Researcher: The target is the antitoxin SocA-like Panacea domain-containing protein from Pyrobaculum.

Target sequence: MSYRVEDVVYYVVKRLGEVNGIKKLMKLVFLLQYEARPRLGRRIVVKYLYEGQPVARSEFYIWSFGPMSNEVYDAVEALENEGLLETSLGDYIKIITKGEKAFELPPPVARRVDEVAERYGRCRGWELEKVVNKMLKLDVEKKNEYMGFPVDKYLELEGLKLEMRELAHGRVETKPRRPPSGQY

Starting minibinder: MIEISAEEVIFALKALRPSMKSMTKSQLRALKEQVKFLDDIFEDDEDVDDALDALRYELRKLLKR

Here is the predicted structure of the unmutated complex.
């Protein structure tokens, strides 16, 4: 039927096998929902929807380590409590799947997760933060100024073009694109 | 400007984690503000970043109780 952020988070971790850091997971989920695209010599931000709602089922806010989602944190905790994820703590957090979650993401959503995992899955969390901050033109001063603002509101106030794109209409994007140059 | 080594920060953060369950919510909120400050200072330091990531998750769980 419908899916929730827990289903998205579980699938991301399972697809990668292991995720090293909640920041990395957070940025992967952000990049699932938002993408920088070139348009007429400018850059726009695309926000992906499924059935009229954000594809990752998450709201992102500007925070001290870049965009942050309370739903992603809550999903990790909930999945851990259900025995579906395990977090182990050494010098950093390692996140792996435990047990089998009976669900199926809609094919367009699963395909979007696969694309993000293939493009960004080998990057470290700090590298992904740089990618995201470049996408949003977000520096330390703007993080402090916009602390706690929804990302969509930040984009509006900074004059960065935001375009909504629905996945549910069977549209398939197979574009030979690389990530924005110079950042991991 | 204060010169704080990344190694010293990592060591301090790891040493702090076992005592966090004993902190009051006021102490935890103060620690949360220090984490935000360290995020600004050590934005590009991978090892400090990893230590802060773990601390943020624990802070979130403790502040919800």
């Amino acid at each position: 039927m419908s899916y929730r952020v827990e289903d998205v988070v579980y699938y991301v971790v399972k697809r990668l096998g292991e995720v090293n850091g909640i920041k990395k997971l957070m940025k992967l989920v952000f990049l699932l929902q938002y993408e920088a695209r070139p348009r007429l010599g400018r850059r726009i931000v695309v926000k992906y929807l499924y059935e009229g709602q954000p594809v990752a089922r998450s709201e992102f806010y500007i925070w001290s380590f870049g965009p942050m989602s309370n739903e992603v944190y809550d999903a990790v905790e909930a999945l851990e409590n259900e025995g579906l994820l395990e977090t182990s703590l050494g010098d950093y957090i390692k996140i792996i799947t435990k047990g089998e979650k009976a669900f199926e993401l809609p094919p367009p959503v699963a395909r979007r997760v696969d694309e993000v995992a293939e493009r960004y899955g080998r990057c470290r969390g700090w590298e992904l933060e740089k990618v995201v901050n470049k996408m949003l033109k977000l520096d330390v001063e703007k993080k402090n100024e916009y602390m706690g603002f929804p990302v969509d509101k930040y984009l509006e106030l900074e004059g960065l073009k935001l375009e909504m794109r629905e996945l549910a209409h069977g549209r398939v994007e197979t574009k030979p694109r690389r990530p924005p140059s110079g950042q991991y | 400007m204060i010169e704080i080594s990344a190694e010293e920060v990592i060591f301090a953060l790891k040493a702090l984690r076992p005592s966090m369950k004993s902190m009051t919510k006021s102490q935890l909120r103060a620690l949360k503000e220090q984490v935000k400050f360290l995020d600004d200072i050590f934005e590009d330091d991978e090892d400090v970043d990893d230590a802060l990531d773990a601390l943020r998750y624990e802070l979130r769980k403790l502040l919800k109780r």

Modeller: All structures and binding outcomes here are computed, not measured.

Researcher: The first trial is D40N/Y57W. Binder D40 rests against target V140. Y57, in the binder's third helix, lies among target I22, Y73, V76 and I93 and hydrogen-bonds to E80. What happens?

Modeller: Predicted binding is stronger, so this becomes the parent. W57 gives up the E80 bond but keeps the other neighbours and reaches E77. N40 adds a hydrogen bond to target K143. The larger ring may fill the mostly hydrophobic pocket better, though either edit could be responsible.

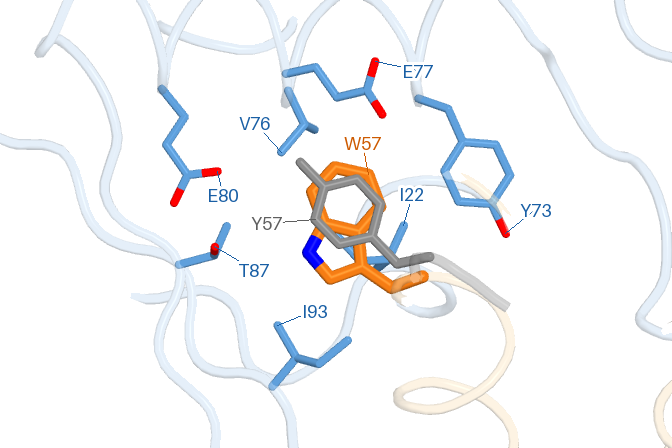
Y57W beside target I22, Y73, V76, E80 and I93, with the old side chain gray, the new one orange and target residues blue. Only one of the repeated predictions is pictured each time, with dashes for its possible hydrogen bonds; only those that persist from model to model count as bonds in the text.

Researcher: What about A54I/R60Y? Binder A54 touches target L89 and I93, while R60 meets Y73, hydrogen-bonds to N70 and forms a salt bridge with D74.

Modeller: The pair is expected to help, and the parent now carries both edits. I54 also reaches target Y92. Y60 lies against Y73 and hydrogen-bonds to D74's side chain and backbone. Added nonpolar contact plausibly outweighs the lost salt bridge and lost bonds to target N70 and K143.

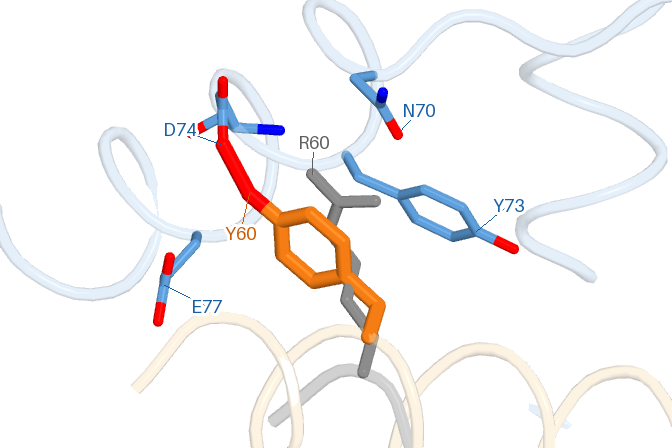
R60Y with target N70, Y73, D74 and E77.

Researcher: And D50N/R56F? Binder D50 touches target Y92. R56 leans on target F65, close to the like-charged K23.

Modeller: This is inferior by the score, so the parent stays. Both new residues keep their packing partners, while binder Y60 loses its backbone bond to target D74. Removing a like-charge pairing looks attractive, and the contacts don't clearly explain the loss.

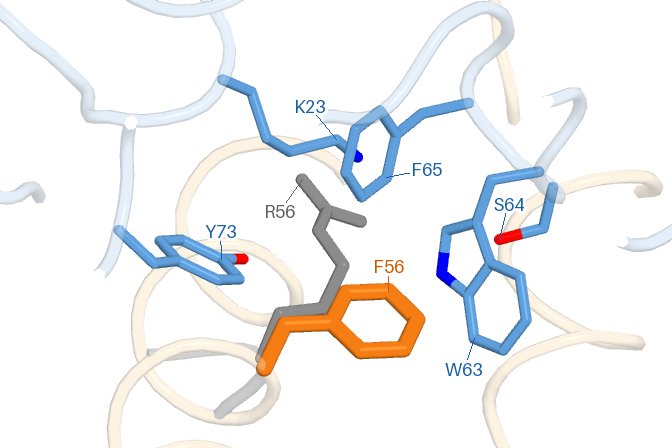
R56F near target K23, F65 and Y73.

Researcher: How does E43G/D50N fare? E43, in a binder loop, pairs with target K143 but sits near the acidic E129. D50 again starts against target Y92.

Modeller: Predicted binding is about the same, and the edits aren't kept. G43 only grazes target K23 and W126, while N50 still meets Y92. Losing an attraction and a repulsion together may cancel out. This also casts suspicion on R56F in the previous trial.

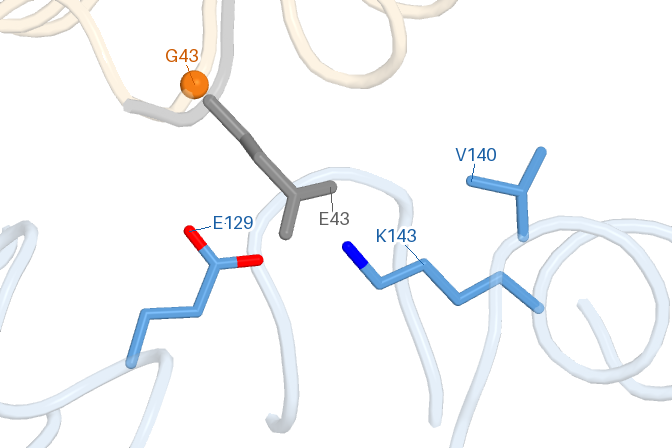
E43G with target E129, V140 and K143.

Researcher: Next is K36I/R56I. K36, in the binder's second helix, lies along target W63, S64 and M147, and R56 contacts F65.

Modeller: Predicted binding is far weaker. I56 still touches target F65, but I36 retains only S64, and binder D39 loses its hold on that serine. A short, branched side chain probably cannot span the surface that lysine covers, although R56I may share the blame.

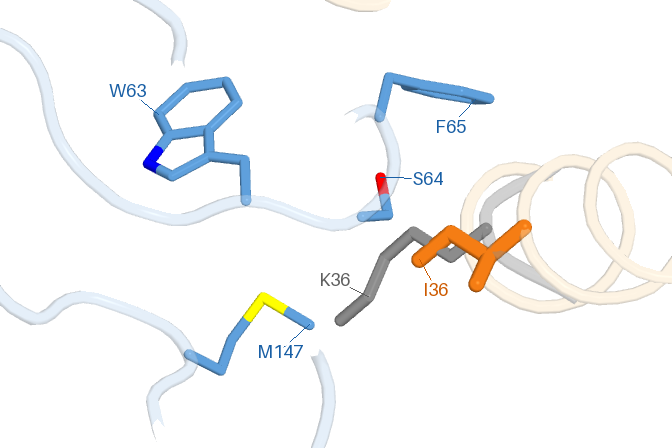
K36I beside target W63, S64 and M147.

Researcher: What of R56F/R65Q? Binder R56 has its contact with target F65, and R65, the binder's terminal residue, only brushes target E77.

Modeller: It is expected to hurt. F56 touches target K23 and F65, Q65 has no lasting partner, and binder Y60 again loses its backbone bond to target D74. Every hydrophobic replacement of R56 has accompanied a loss, which suggests keeping arginine, though none isolates it.

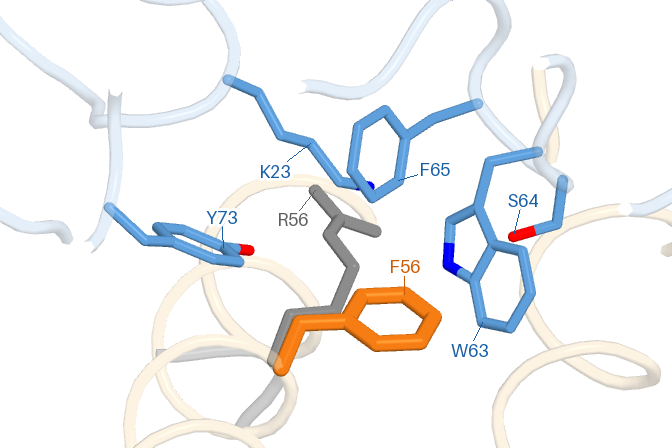
R56F shown with target K23, W63, S64 and F65.

Researcher: Consider E46M/D53V. Binder E46 lies against target W126 and forms a salt bridge with R124. D53 nestles against target G21, I22 and K23, hydrogen-bonding to the backbone of the latter two.

Modeller: These edits are predicted to be very harmful, and the binder can no longer be placed reliably. Methionine cannot form the salt bridge, and valine's side chain cannot accept hydrogen bonds from backbone amides. Either loss could remove an anchor.

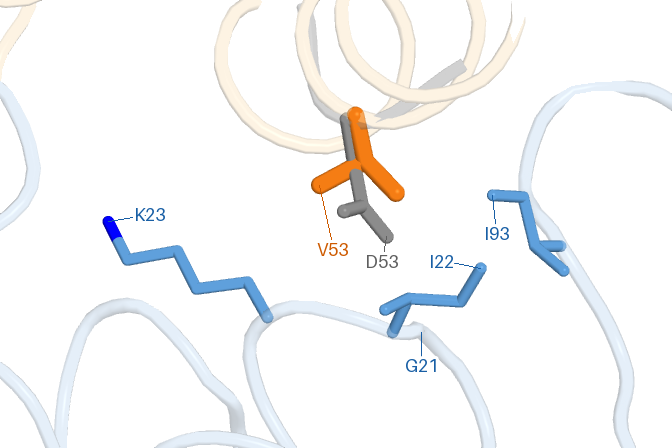
D53V laid onto the earlier design's pose, beside target G21, I22, K23 and I93.

Researcher: And D50Y/D53Y, replacing the binder aspartates at target Y92 and at the I22 and K23 backbone?

Modeller: That is far inferior by the score, again without a dependable pose. Tyrosine is probably too bulky to stand in for a small carboxylate against the backbone. D53 is replaced in both of these losses, making it the likelier cause, although Y50 could contribute.

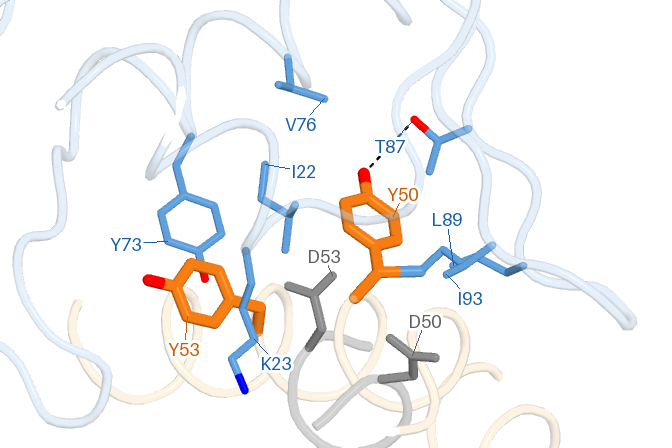
D53Y and D50Y with target residues including I22, K23, L89 and I93.

Researcher: Now I54Y/K64A. Binder I54 touches target L89, Y92 and I93, and K64 forms salt bridges with D74 and E77.

Modeller: The pair is predicted to be harmless but no improvement, so the parent stands. Y54 keeps target L89 and I93, A64 makes no stable contact, and binder W57 trades target E77 and I93 for T87. Salt bridges near a helix end may be too exposed to matter much, unless the edits offset each other.

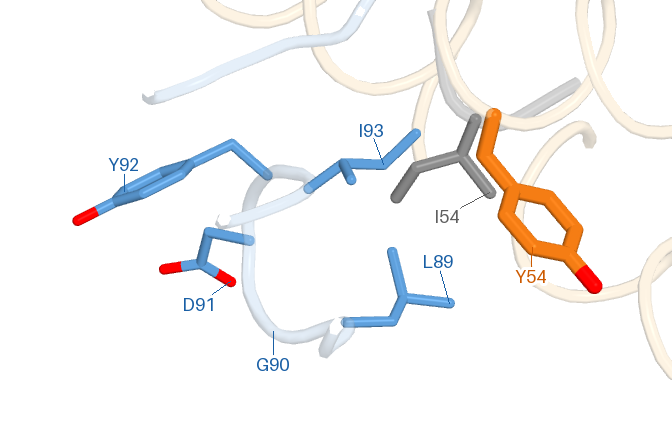
I54Y with target L89, Y92 and I93.

Researcher: What does K14Y/D49W do? K14, in the binder's first helix, pairs with target D91. D49 touches target W126 and forms a salt bridge with K23, near E129.

Modeller: Predicted binding is weaker. Y14 scarcely reaches target G90 and D91. W49 spreads over target K23, K24, G125, W126 and E129 and makes hydrogen bonds, but binder D53 loses packing against target I22. The broader contact apparently doesn't repay two lost salt bridges and that disturbance.

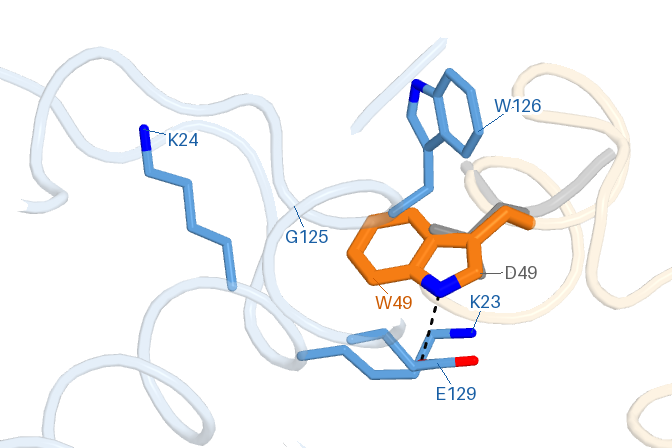
D49W among target K23, K24, G125, W126 and E129.

Researcher: How about N40W/D49Y? Binder N40 touches target V140, and D49 has its charge pair with K23.

Modeller: The combination is expected to hurt. W40 extends to target S64, N144 and M147. Y49 covers target K23, W126 and E129 and bonds to the G125 backbone. The extra contacts don't explain the loss, but large rings may suit this charged patch poorly.

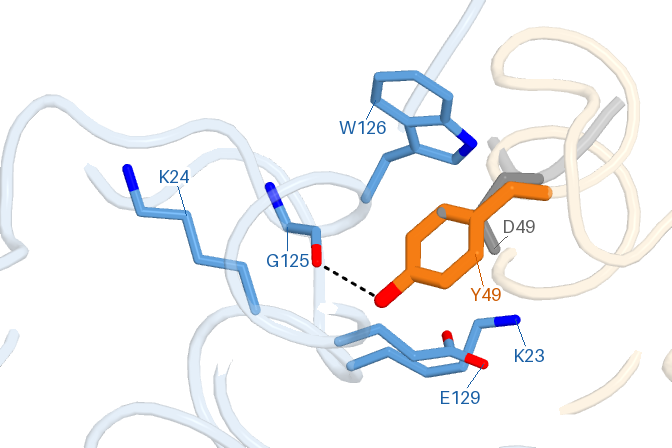
D49Y near target K23, G125, W126 and E129.

Researcher: And N40S/D49N, at those same contacts with target V140, K23 and W126?

Modeller: Predicted binding is essentially unchanged, so neither is adopted. S40 hardly reaches V140, while N49 hydrogen-bonds to K23 and stays against W126. That suggests a compact polar side chain matters more than charge at binder position 49.

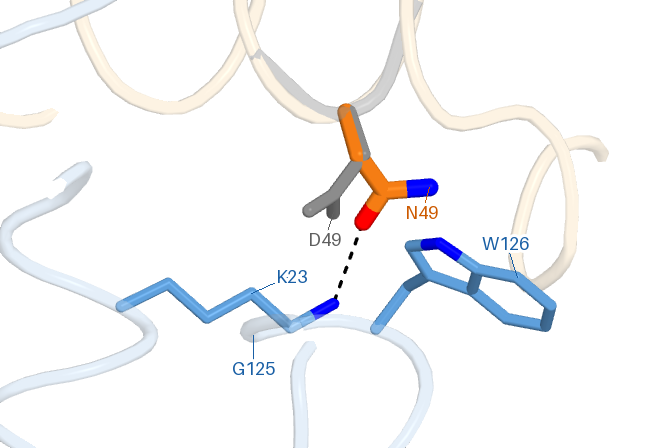
D49N with target K23, G125 and W126.

Researcher: Take K36R/A51I. Binder K36 spans target W63, S64 and M147, while A51 just skims D91.

Modeller: It comes out level with the parent by the score and isn't kept. R36 retains W63 and S64, and I51 finds no regular partner. Unlike isoleucine at binder position 36, arginine seems long enough to reach the tryptophan.

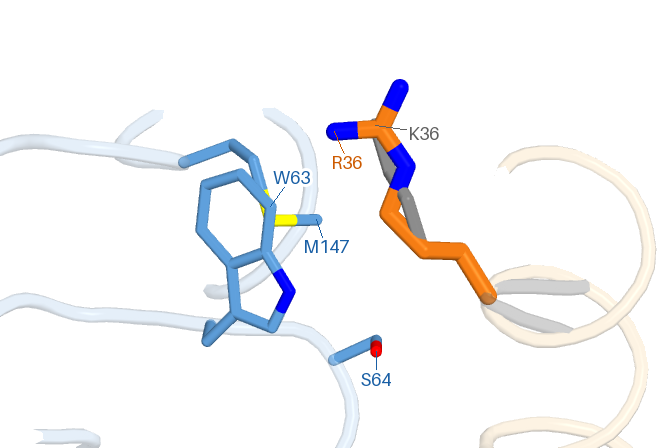
K36R beside target W63, S64 and M147.

Researcher: What about D50L/A51V, where binder D50 meets target Y92 and A51 is at the fringe of D91?

Modeller: This is predicted to be harmless, with no gain to carry forward. L50 still touches Y92, V51 has no persistent contact, and binder I54 slips off target L89. Position 50 apparently can do without its charge, and 51 seems peripheral.

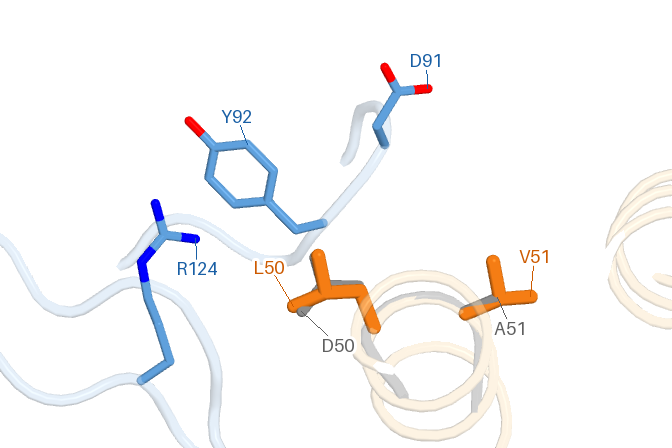
D50L and A51V with target D91, Y92 and R124.

Researcher: Then D39Q/W57R. Binder D39 hydrogen-bonds to target S64, and W57 sits among I22, Y73, V76, E77 and I93.

Modeller: Predicted binding is much weaker, with no trustworthy placement of the binder. Burying arginine's charge in a largely hydrophobic pocket is probably costly, even with acidic residues at its rim. Q39 may also disrupt the S64 bond.

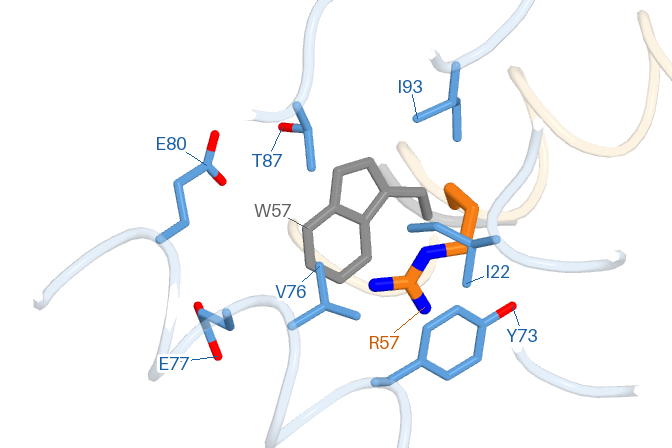
W57R laid onto the earlier design's pose, among target I22, Y73, V76, E77, E80 and I93.

Researcher: Which design is best overall?

Modeller: The parent from the second trial, carrying D40N/A54I/Y57W/R60Y. It is far superior to the start by the score, with a confidently predicted interface.

Its sequence: MIEISAEEVIFALKALRPSMKSMTKSQLRALKEQVKFLDNIFEDDEDVDDALDILRWELYKLLKR

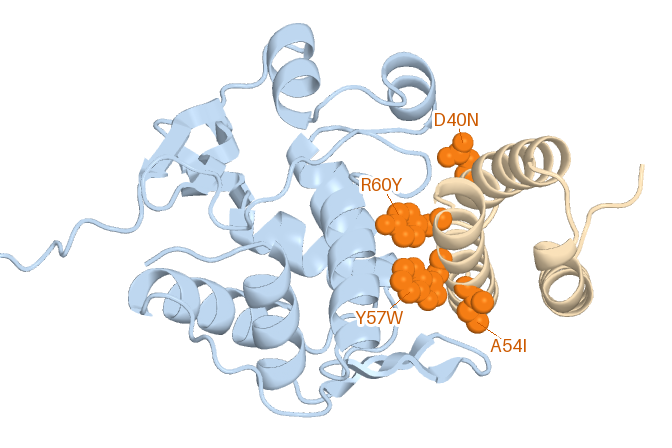
The whole final complex, with the target pale blue, the binder pale orange and side chains that differ from the start as orange spheres.

Researcher: What does this target want from a binder?

Modeller: With the caution that edits came in pairs, the predictions favor an interface carried mainly by the binder's third helix. That means a large aromatic at 57 for the target's I22, Y73, V76 and I93 pocket, a sizeable hydrophobe at 54 against L89 and I93, and tyrosine at 60 beside Y73 and D74. They also favor aspartate at 53 for the target's I22 and K23 backbone, a compact polar residue at 49, and long basic side chains at 36 and 56.

Binder D39 and E46 are best retained for target S64 and R124, while positions 43, 50, 51 and 64 appear more tolerant. The predictions argue against charge at binder position 57, hydrophobic replacements at 53 or 56, a short branched residue at 36, and large rings at 40 or 49, even when these add contacts.